Client: The target is PTS sugar transporter subunit IIA from Lactobacillus.

Target sequence: MKIEEEYLRVKISKFSELKDCVINLTRKLEPSLSREEILADIKKRDEMGDGLVSTSILIIHVIDQKIKQDTIFYITLENKISYFSVSEKNDYQLAKVILLVINPKHNLTSANHLMNFIKNK

Starting nanobody, numbered sequentially: QVQLQESGGGLVQAGGSLRLSCAASGNTISGYSMGWYRQAPGKERELVASITIDNLAIYADSVKGRFTISRDNAKNTVYLQMNSLKPEDTAVYYCAAVRGPDLYRALDNPSGYDYWGQGTQVTVSS

Backbone model:
Amino acid sequence: MKIEEEYLRVKISKFSELKDCVINLTRKLEPSLSREEILADIKKRDEMGDGLVSTSILIIHVIDQKIKQDTIFYITLENKISYFSVSEKNDYQLAKVILLVINPKHNLTSANHLMNFIKNK
Amino acid sequence: QVQLQESGGGLVQAGGSLRLSCAASGNTISGYSMGWYRQAPGKERELVASITIDNLAIYADSVKGRFTISRDNAKNTVYLQMNSLKPEDTAVYYCAAVRGPDLYRALDNPSGYDYWGQGTQVTVSS
Repeated sequence: MKIEEEYLRVKISKFSELKDCVINLTRKLEPSLSREEILADIKKRDEMGDGLVSTSILIIHVIDQKIKQDTIFYITLENKISYFSVSEKNDYQLAKVILLVINPKHNLTSANHLMNFIKNK
Repeated sequence: QVQLQESGGGLVQAGGSLRLSCAASGNTISGYSMGWYRQAPGKERELVASITIDNLAIYADSVKGRFTISRDNAKNTVYLQMNSLKPEDTAVYYCAAVRGPDLYRALDNPSGYDYWGQGTQVTVSS
């Protein structure tokens, strides 16, 4: 199955607005998921460790069997926002977010642009 | 702790195929991100493919479209299907593992993996 990869730039000022953005993107992609289900999916996955890739890049995971189209959103934040990493027990200023919207029952997904987005400044 | 053992290497003609297996013991792989690395003589170990605990696969540009990584948690095994092999693919292939999401912090850095197999030789003749 081919994963879709989409780029966007967003103007937000705080982490709660990022959560709203994530929920809206996910619901446009998969309308059968509620806000509450998306937040629960994110929380469940974060219990394994948050997705802090570097001092300024966070991966947010929505993992749900209702997802029909596996998608990666590569999100550039126009303004940096504060994030507290539970895994690192520290505060960071996020510049980029990667939103993974993935069905765990799908075999093999390929992310062609993930490494470029992480490395690109 | 997890111990990793590769198998399936060998000699193959250019254009041929091989399937590598990485059998894990000591712990289940379901909590691990897994990867295949390779090292040719005189070169540094390089990423071939990785697969996260969420089944997201990441490939080196040189193998995209030819190689496929997969995992079977029930068999505690990771596979690398290698098609359309080229002499440049000749190397020792290593299986590696790291807990959970730590793969993203160590993507193309082999020192970010905690566990390594002993390697299997793949030789592609022209």

Consultant: Every structure and outcome discussed here is computed, not measured.

Client: The first design makes L56I in CDR2 and P101G in CDR3. What happens?

Consultant: The binder's Leu56 rests on the target's Ile72, Leu100 and Ala111, and its Pro101 on Gly49. The design scores level with the start, which remains the incumbent. Ile56 meets the target's Leu100 and Ile102, while Gly101 only grazes Met48 and Asp50. Elsewhere, one hydrogen bond forms and another disappears, so gains and losses may cancel.

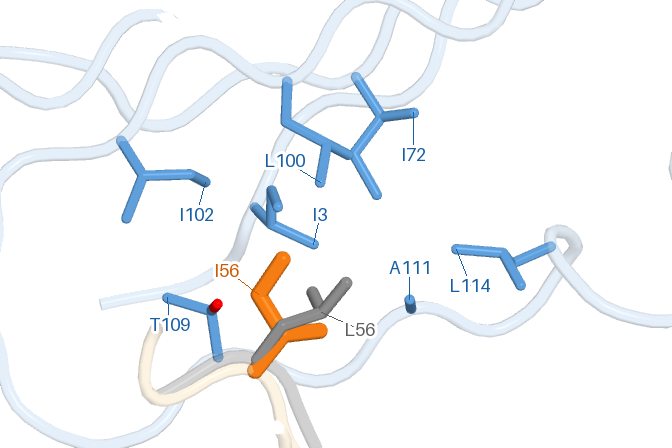
L56I near the target's Ile72, Leu100 and Ile102, with the old side chain gray, the new one orange and target residues blue. In every panel, a dashed line is a polar contact in that particular model; a bond that most other predictions lack is treated as absent in the text.

Client: What about Y104F and Y113W, both in CDR3?

Consultant: The binder's Tyr104 lies against the target's Val53 and Ile59; its Tyr113 has no lasting contact. The result is a tie, so the incumbent stays. Phe104 keeps both partners and adds Leu114, suggesting that this hydrophobic patch can do without the hydroxyl. Trp113 makes no steady contact, and the binder's Asp108 loses its salt bridge to the target's Lys119.

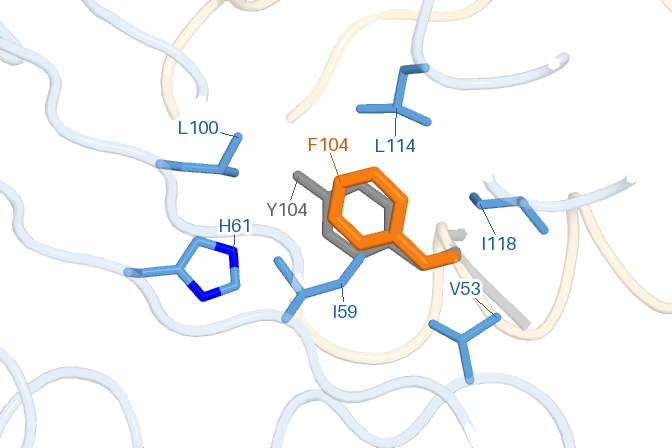
Y104F beside the target's Val53, Ile59 and Leu114.

Client: And P101G together with D102W?

Consultant: In CDR3, Pro101 touches the target's Gly49, while Asp102 has no steady partner. This design outperforms the start in silico and becomes the incumbent. Gly101 makes a backbone hydrogen bond with the target's Met48, and Trp102 covers Gly49 and Ser87. Glycine can donate a backbone hydrogen bond where proline cannot, and a broad ring can lie close against the target's glycine. Both may contribute.

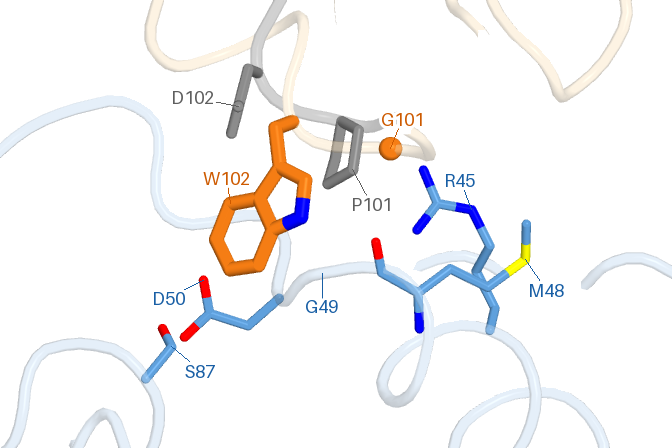
P101G and D102W with the target's Met48, Gly49 and Ser87.

Client: On that background, how do L56I and Y113W fare?

Consultant: The binder's Leu56 now contacts the target's Leu100, Ile102 and Ala111, and Tyr113 has no regular partner. The pair scores below the incumbent. Ile56 keeps the same neighbors and Trp113 gains none, so the contacts don't explain the drop.

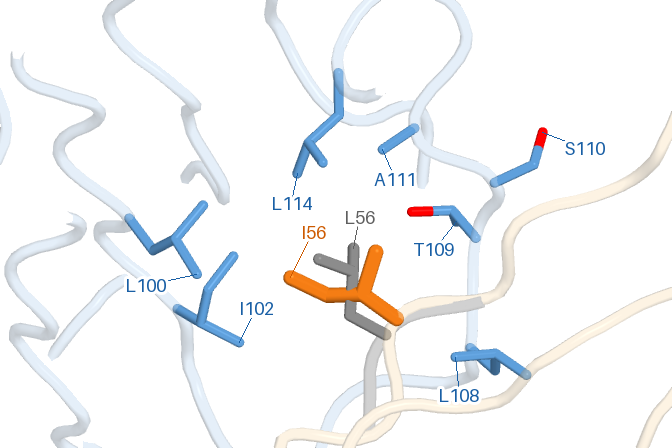
L56I among the target's Leu100, Ile102 and Ala111.

Client: What follows from I51F in CDR2 with Y104Q?

Consultant: The binder's Ile51 leans on the target's Leu108, and its Tyr104 on Val53 and Ile59. There is little to separate this design from the incumbent, which stays. Phe51 retains Leu108, while Gln104 holds only Val53. The binder's Asn55 gains hydrogen bonds to the backbone of the target's Pro104 and Thr109, perhaps offsetting the lost packing.

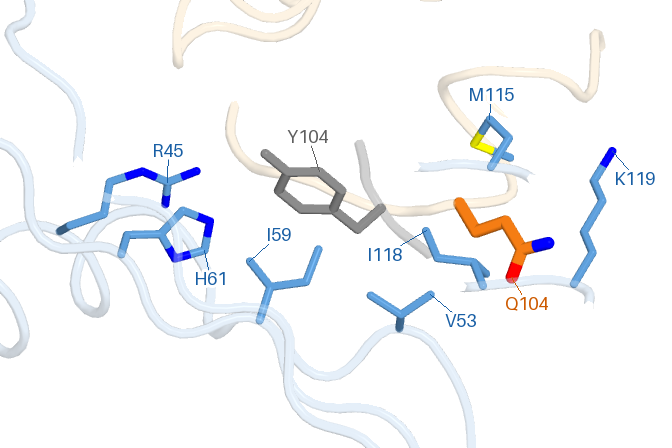
Y104Q near the target's Val53 and Ile59.

Client: Suppose the substitutions are Y104L and D108S.

Consultant: The binder's Tyr104 sits on the target's Val53 and Ile59, and its Asp108 just brushes Met115, Ile118 and Lys119. In silico, the design underperforms the incumbent. Leu104 contacts Ile59 and Leu114, Ser108 skims Met115, and the binder's Trp102 leaves the target's Ser87. CDR3 may be seated less well, though either substitution could be responsible.

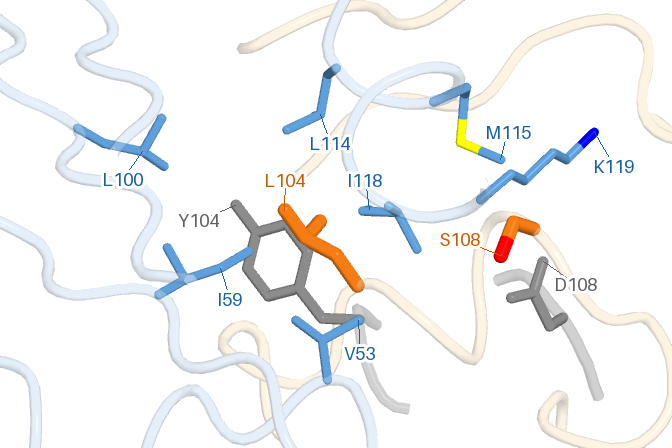
Y104L and D108S with the target's Val53, Ile59, Leu114 and Met115.

Client: What do G101P and W102Q do?

Consultant: The binder's Gly101 bonds to the backbone of the target's Met48, and its Trp102 covers Gly49 and Ser87. This version scores below the incumbent. Pro101 loses the bond, Gln102 finds no steady partner, and the framework's Lys64 loses its hydrogen bond to the target's Asn112. That supports the value of the glycine and tryptophan pair without separating their roles.

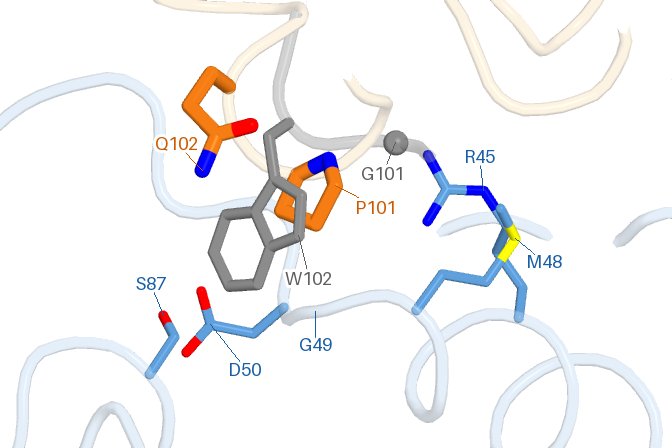
G101P and W102Q by the target's Met48, Gly49 and Ser87.

Client: How does L56I behave alone?

Consultant: The binder's Leu56 nestles among the target's Leu100, Ile102 and Ala111. The single substitution underperforms in silico. Ile56 keeps only Leu100, and the binder's Lys64 again lets go of the target's Asn112. Isoleucine branches closer to the backbone, which may fit these strands less well in this background.

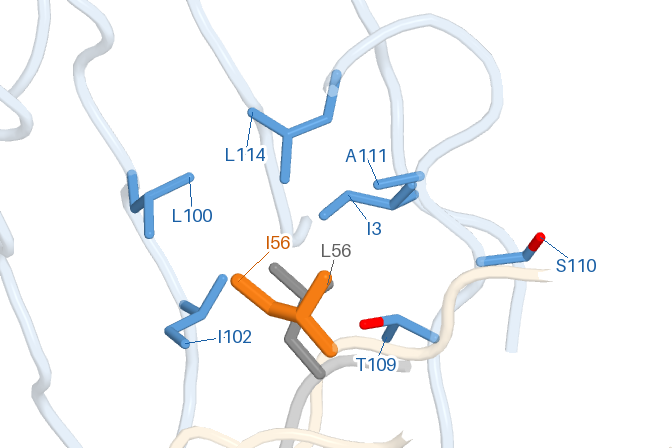
L56I facing the target's Leu100, Ile102 and Ala111.

Client: And Y104L alone?

Consultant: It replaces the binder's ring against the target's Val53 and Ile59, and the design scores below the incumbent. Leu104 retains both contacts, although the bond from the binder's Lys64 to the target's Asn112 goes. Since the glutamine design held level, losing the ring is an incomplete explanation; leucine's shape may matter. This substitution could account for the earlier drop alongside D108S.

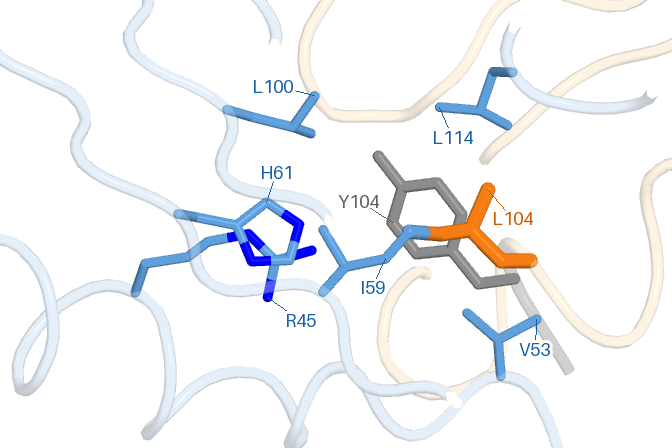
Y104L next to the target's Val53 and Ile59.

Client: What about L103G with D108S?

Consultant: In CDR3, Leu103 has no stable contact, and Asp108 only grazes the target's Met115, Ile118 and Lys119. The design scores above the incumbent and replaces it. Gly103 has no steady partner either, and Ser108 brushes Val53 and Ile118. The binder's Tyr104 shifts from the target's Val53 to Leu100, and its Asn55 gains a backbone bond with Thr109. A more flexible loop with less charge may settle better, but neither substitution is isolated.

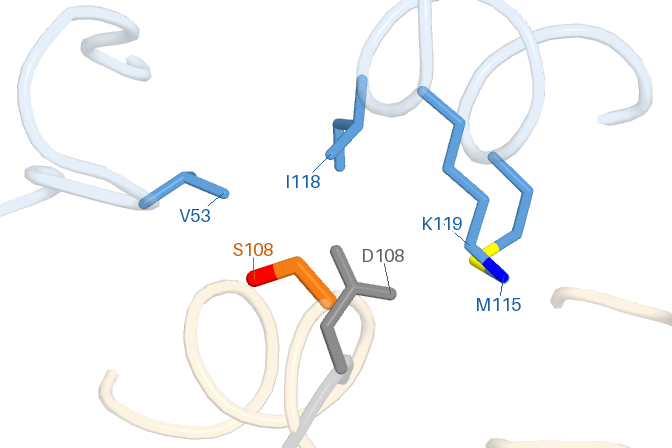
D108S near the target's Val53, Met115 and Ile118.

Client: How does N55Q with R105Y turn out?

Consultant: The binder's Asn55 touches the target's Leu108 and pairs with Thr109 through the backbone. Its Arg105 forms salt bridges with Asp50 and Glu88, bonds to the backbone of Leu52 and rests on Val53. The design scores far below the incumbent. No reliable binding pose emerges, so new contacts can't be assigned. Losing the positive charge beside those acidic loops is a plausible cause, though the longer Gln55 may also interfere.

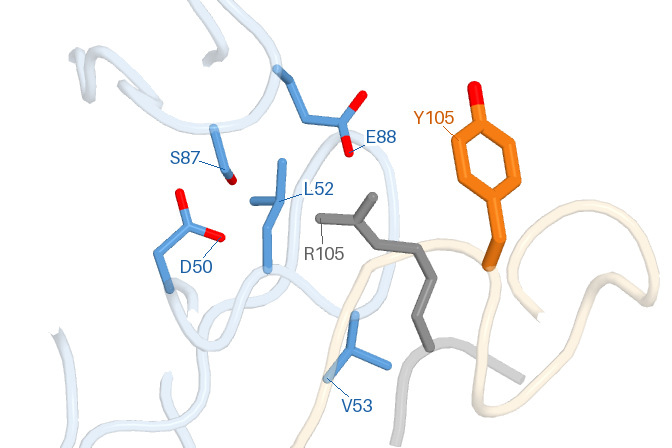
R105Y with the target's Asp50, Leu52, Val53 and Glu88.

Client: What does Y113W do by itself?

Consultant: The binder's Tyr113 has no consistent contact with the target. The substitution outperforms the incumbent in silico and is carried forward. Trp113 has no such contact either, so the interface offers no direct explanation. It may support the shape of CDR3, and the effect may depend on context, since earlier pairings showed no gain.

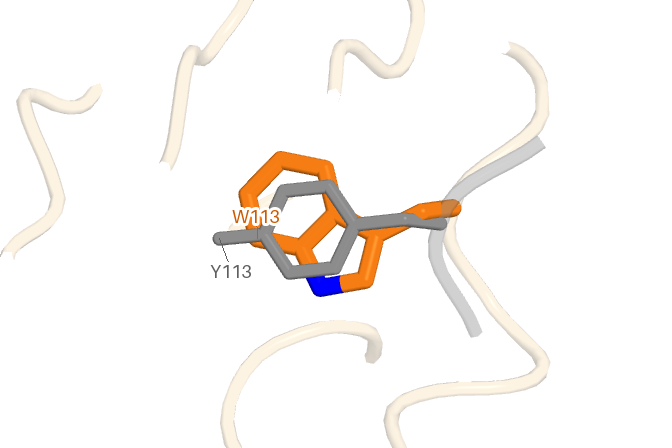
Y113W, with no target residue near enough to be drawn.

Client: And G31L in CDR1 with L56I?

Consultant: The binder's Gly31 has no steady partner, while its Leu56 lies on the target's Leu100 and Ile102. The design scores about even, leaving the incumbent in place. Leu31 makes no lasting contact. Ile56 adds the target's Ala111, but the binder's Asn55 loses its backbone bond with Thr109, possibly an even trade.

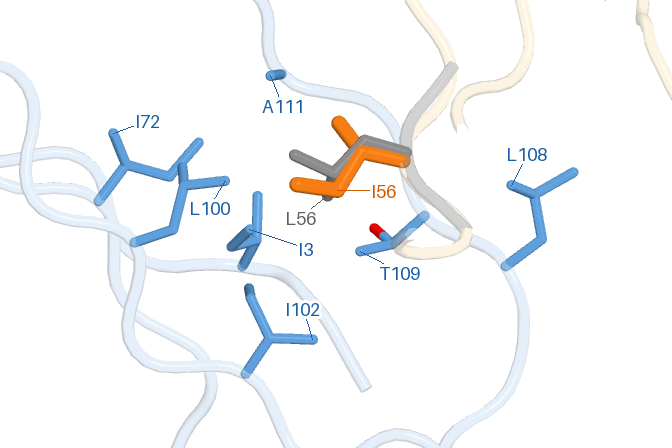
L56I alongside the target's Leu100, Ile102 and Ala111.

Client: What comes of D54W in CDR2 with Y104E?

Consultant: The binder's Asp54 forms a salt bridge with the target's Arg45, and its Tyr104 fits against Ile59, Leu100 and Leu114. This design underperforms in silico by a wide margin. Trp54 touches Ile63 with no salt bridge, and Glu104 leaves the patch, only brushing Leu52. Removing a paired charge and placing another at a hydrophobic surface could both be costly.

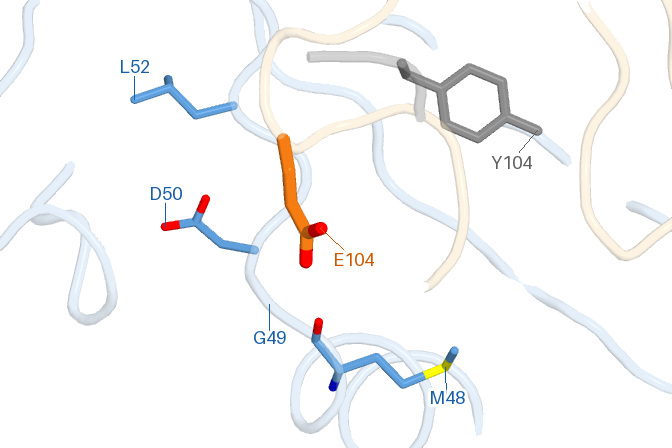
Y104E near the target's Met48, Asp50 and Leu52, with the old binder overlaid on the new pose.

Client: How about A57T in CDR2 with S108D?

Consultant: The binder's Ala57 touches the target's Leu108 and makes backbone bonds with Thr109 and Ala111. Its Ser108 now rests on Val53 and bonds to that residue's backbone. The pair scores well below the incumbent, a large drop. Thr57 keeps its contacts and adds a bond to Thr109, but Asp108 loses the Val53 bond, and the binder's Trp102 comes off Gly49. Aspartate may unsettle CDR3, though threonine's bulk could also contribute.

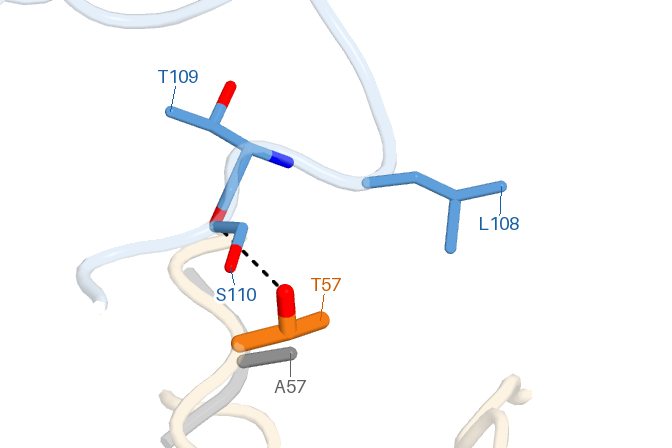
A57T against the target's Leu108, Thr109 and Ser110.

Client: What happens with D54Y and I58V, both in CDR2?

Consultant: The binder's Asp54 pairs with the target's Arg45, and its Ile58 leans on Met115. In silico, the design heavily underperforms the incumbent. Tyr54 touches Ile63, while Val58 contacts Leu114 and Met115. The binder's Trp102 and Tyr104 lose the target's Gly49 and Ile59, respectively. Both aromatic replacements of Asp54 forfeit the salt bridge, which suggests it matters, though neither comes alone.

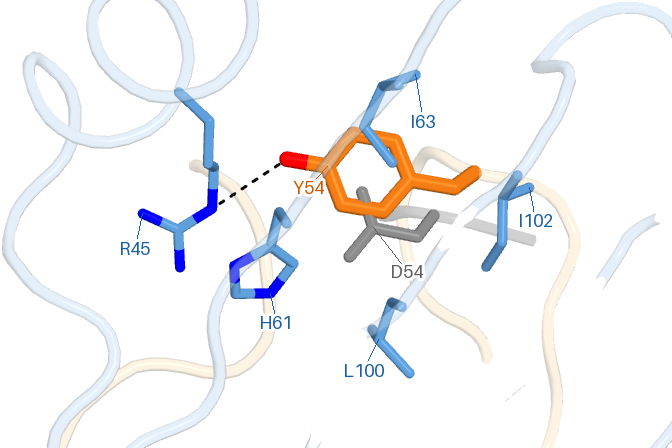
D54Y near the target's Arg45 and Ile63.

Client: And N55V with L56K?

Consultant: The binder's Asn55 bonds to the backbone of the target's His106 and Thr109 and touches Leu108; its Leu56 sits on Leu100 and Ile102. The result scores far below the incumbent. Val55 moves to Ala111, while Lys56 takes over the Leu108 and Thr109 contacts. CDR2 appears to slip, perhaps because lysine avoids the hydrophobic site and valine lacks a polar side chain.

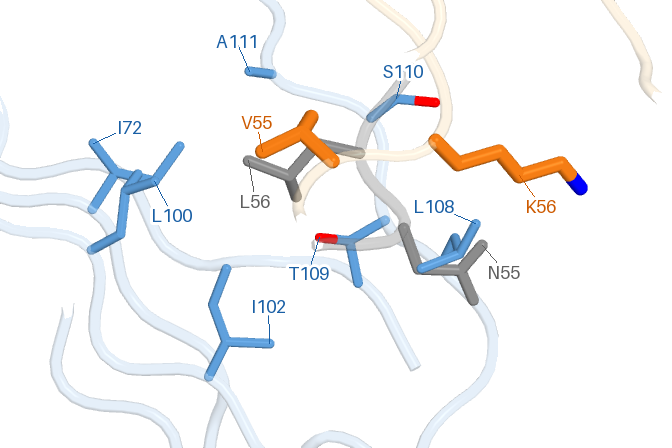
N55V and L56K among the target's Leu100, Leu108, Thr109 and Ala111.

Client: What about L56G with S108F?

Consultant: The binder's Leu56 covers the target's Leu100 and Ile102, and its Ser108 is tucked against Val53 with a hydrogen bond. The design underperforms severely in silico. Its pose is too uncertain for contacts to be read. Glycine would leave a hydrophobic site empty, and phenylalanine may crowd the space serine occupies.

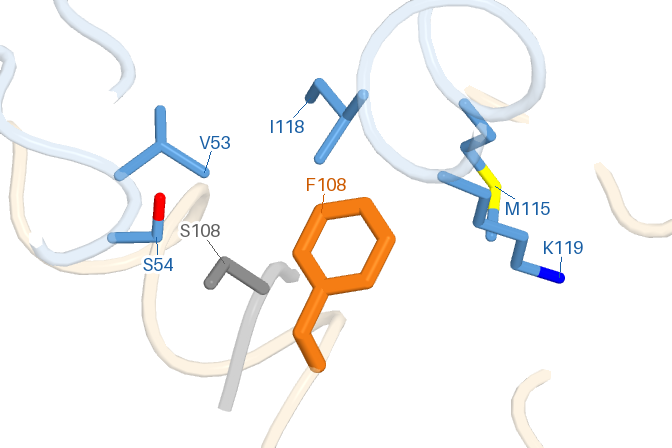
S108F with the target's Val53, Ser54 and Ile118.

Client: Which design is best overall?

Consultant: The incumbent carrying P101G, D102W, L103G, D108S and Y113W, all in CDR3. It scores far above the start, with a confidently predicted interface.

Final sequence: QVQLQESGGGLVQAGGSLRLSCAASGNTISGYSMGWYRQAPGKERELVASITIDNLAIYADSVKGRFTISRDNAKNTVYLQMNSLKPEDTAVYYCAAVRGGWGYRALSNPSGWDYWGQGTQVTVSS

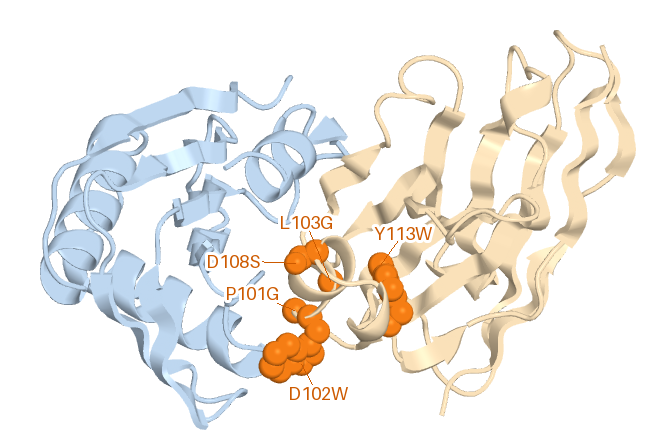
The final complex, with the target pale blue, the binder pale orange and side chains that differ from the start as orange spheres.

Client: So what does this target want from a binder?

Consultant: The predictions favor a CDR2 that pairs its backbone with the target's Thr109 and Ala111, through Asn55 and a small Ala57. Beside these, they favor an acidic Asp54 facing the target's Arg45 and a hydrophobic residue at 56, preferably leucine, on Leu100 and Ile102. The binder's Leu47, Ile58 and Leu107 cover the target's Met115.

In CDR3, they favor Gly101 bonding to the target's Met48, Trp102 over Gly49, tyrosine at 104 on Ile59, Leu100 and Leu114, a positive Arg105 by Glu88, and a small, neutral Ser108 at Val53. The binder's Gly103 and Trp113 accompany gains without steady contacts.

Predicted binding suffers in designs that remove the charges at binder positions 54 or 105, put charge at 56 or 104, use leucine at 104, empty position 56, or place aspartate or a bulky ring at 108. Most of that evidence comes from paired substitutions, so the individual causes remain inferences.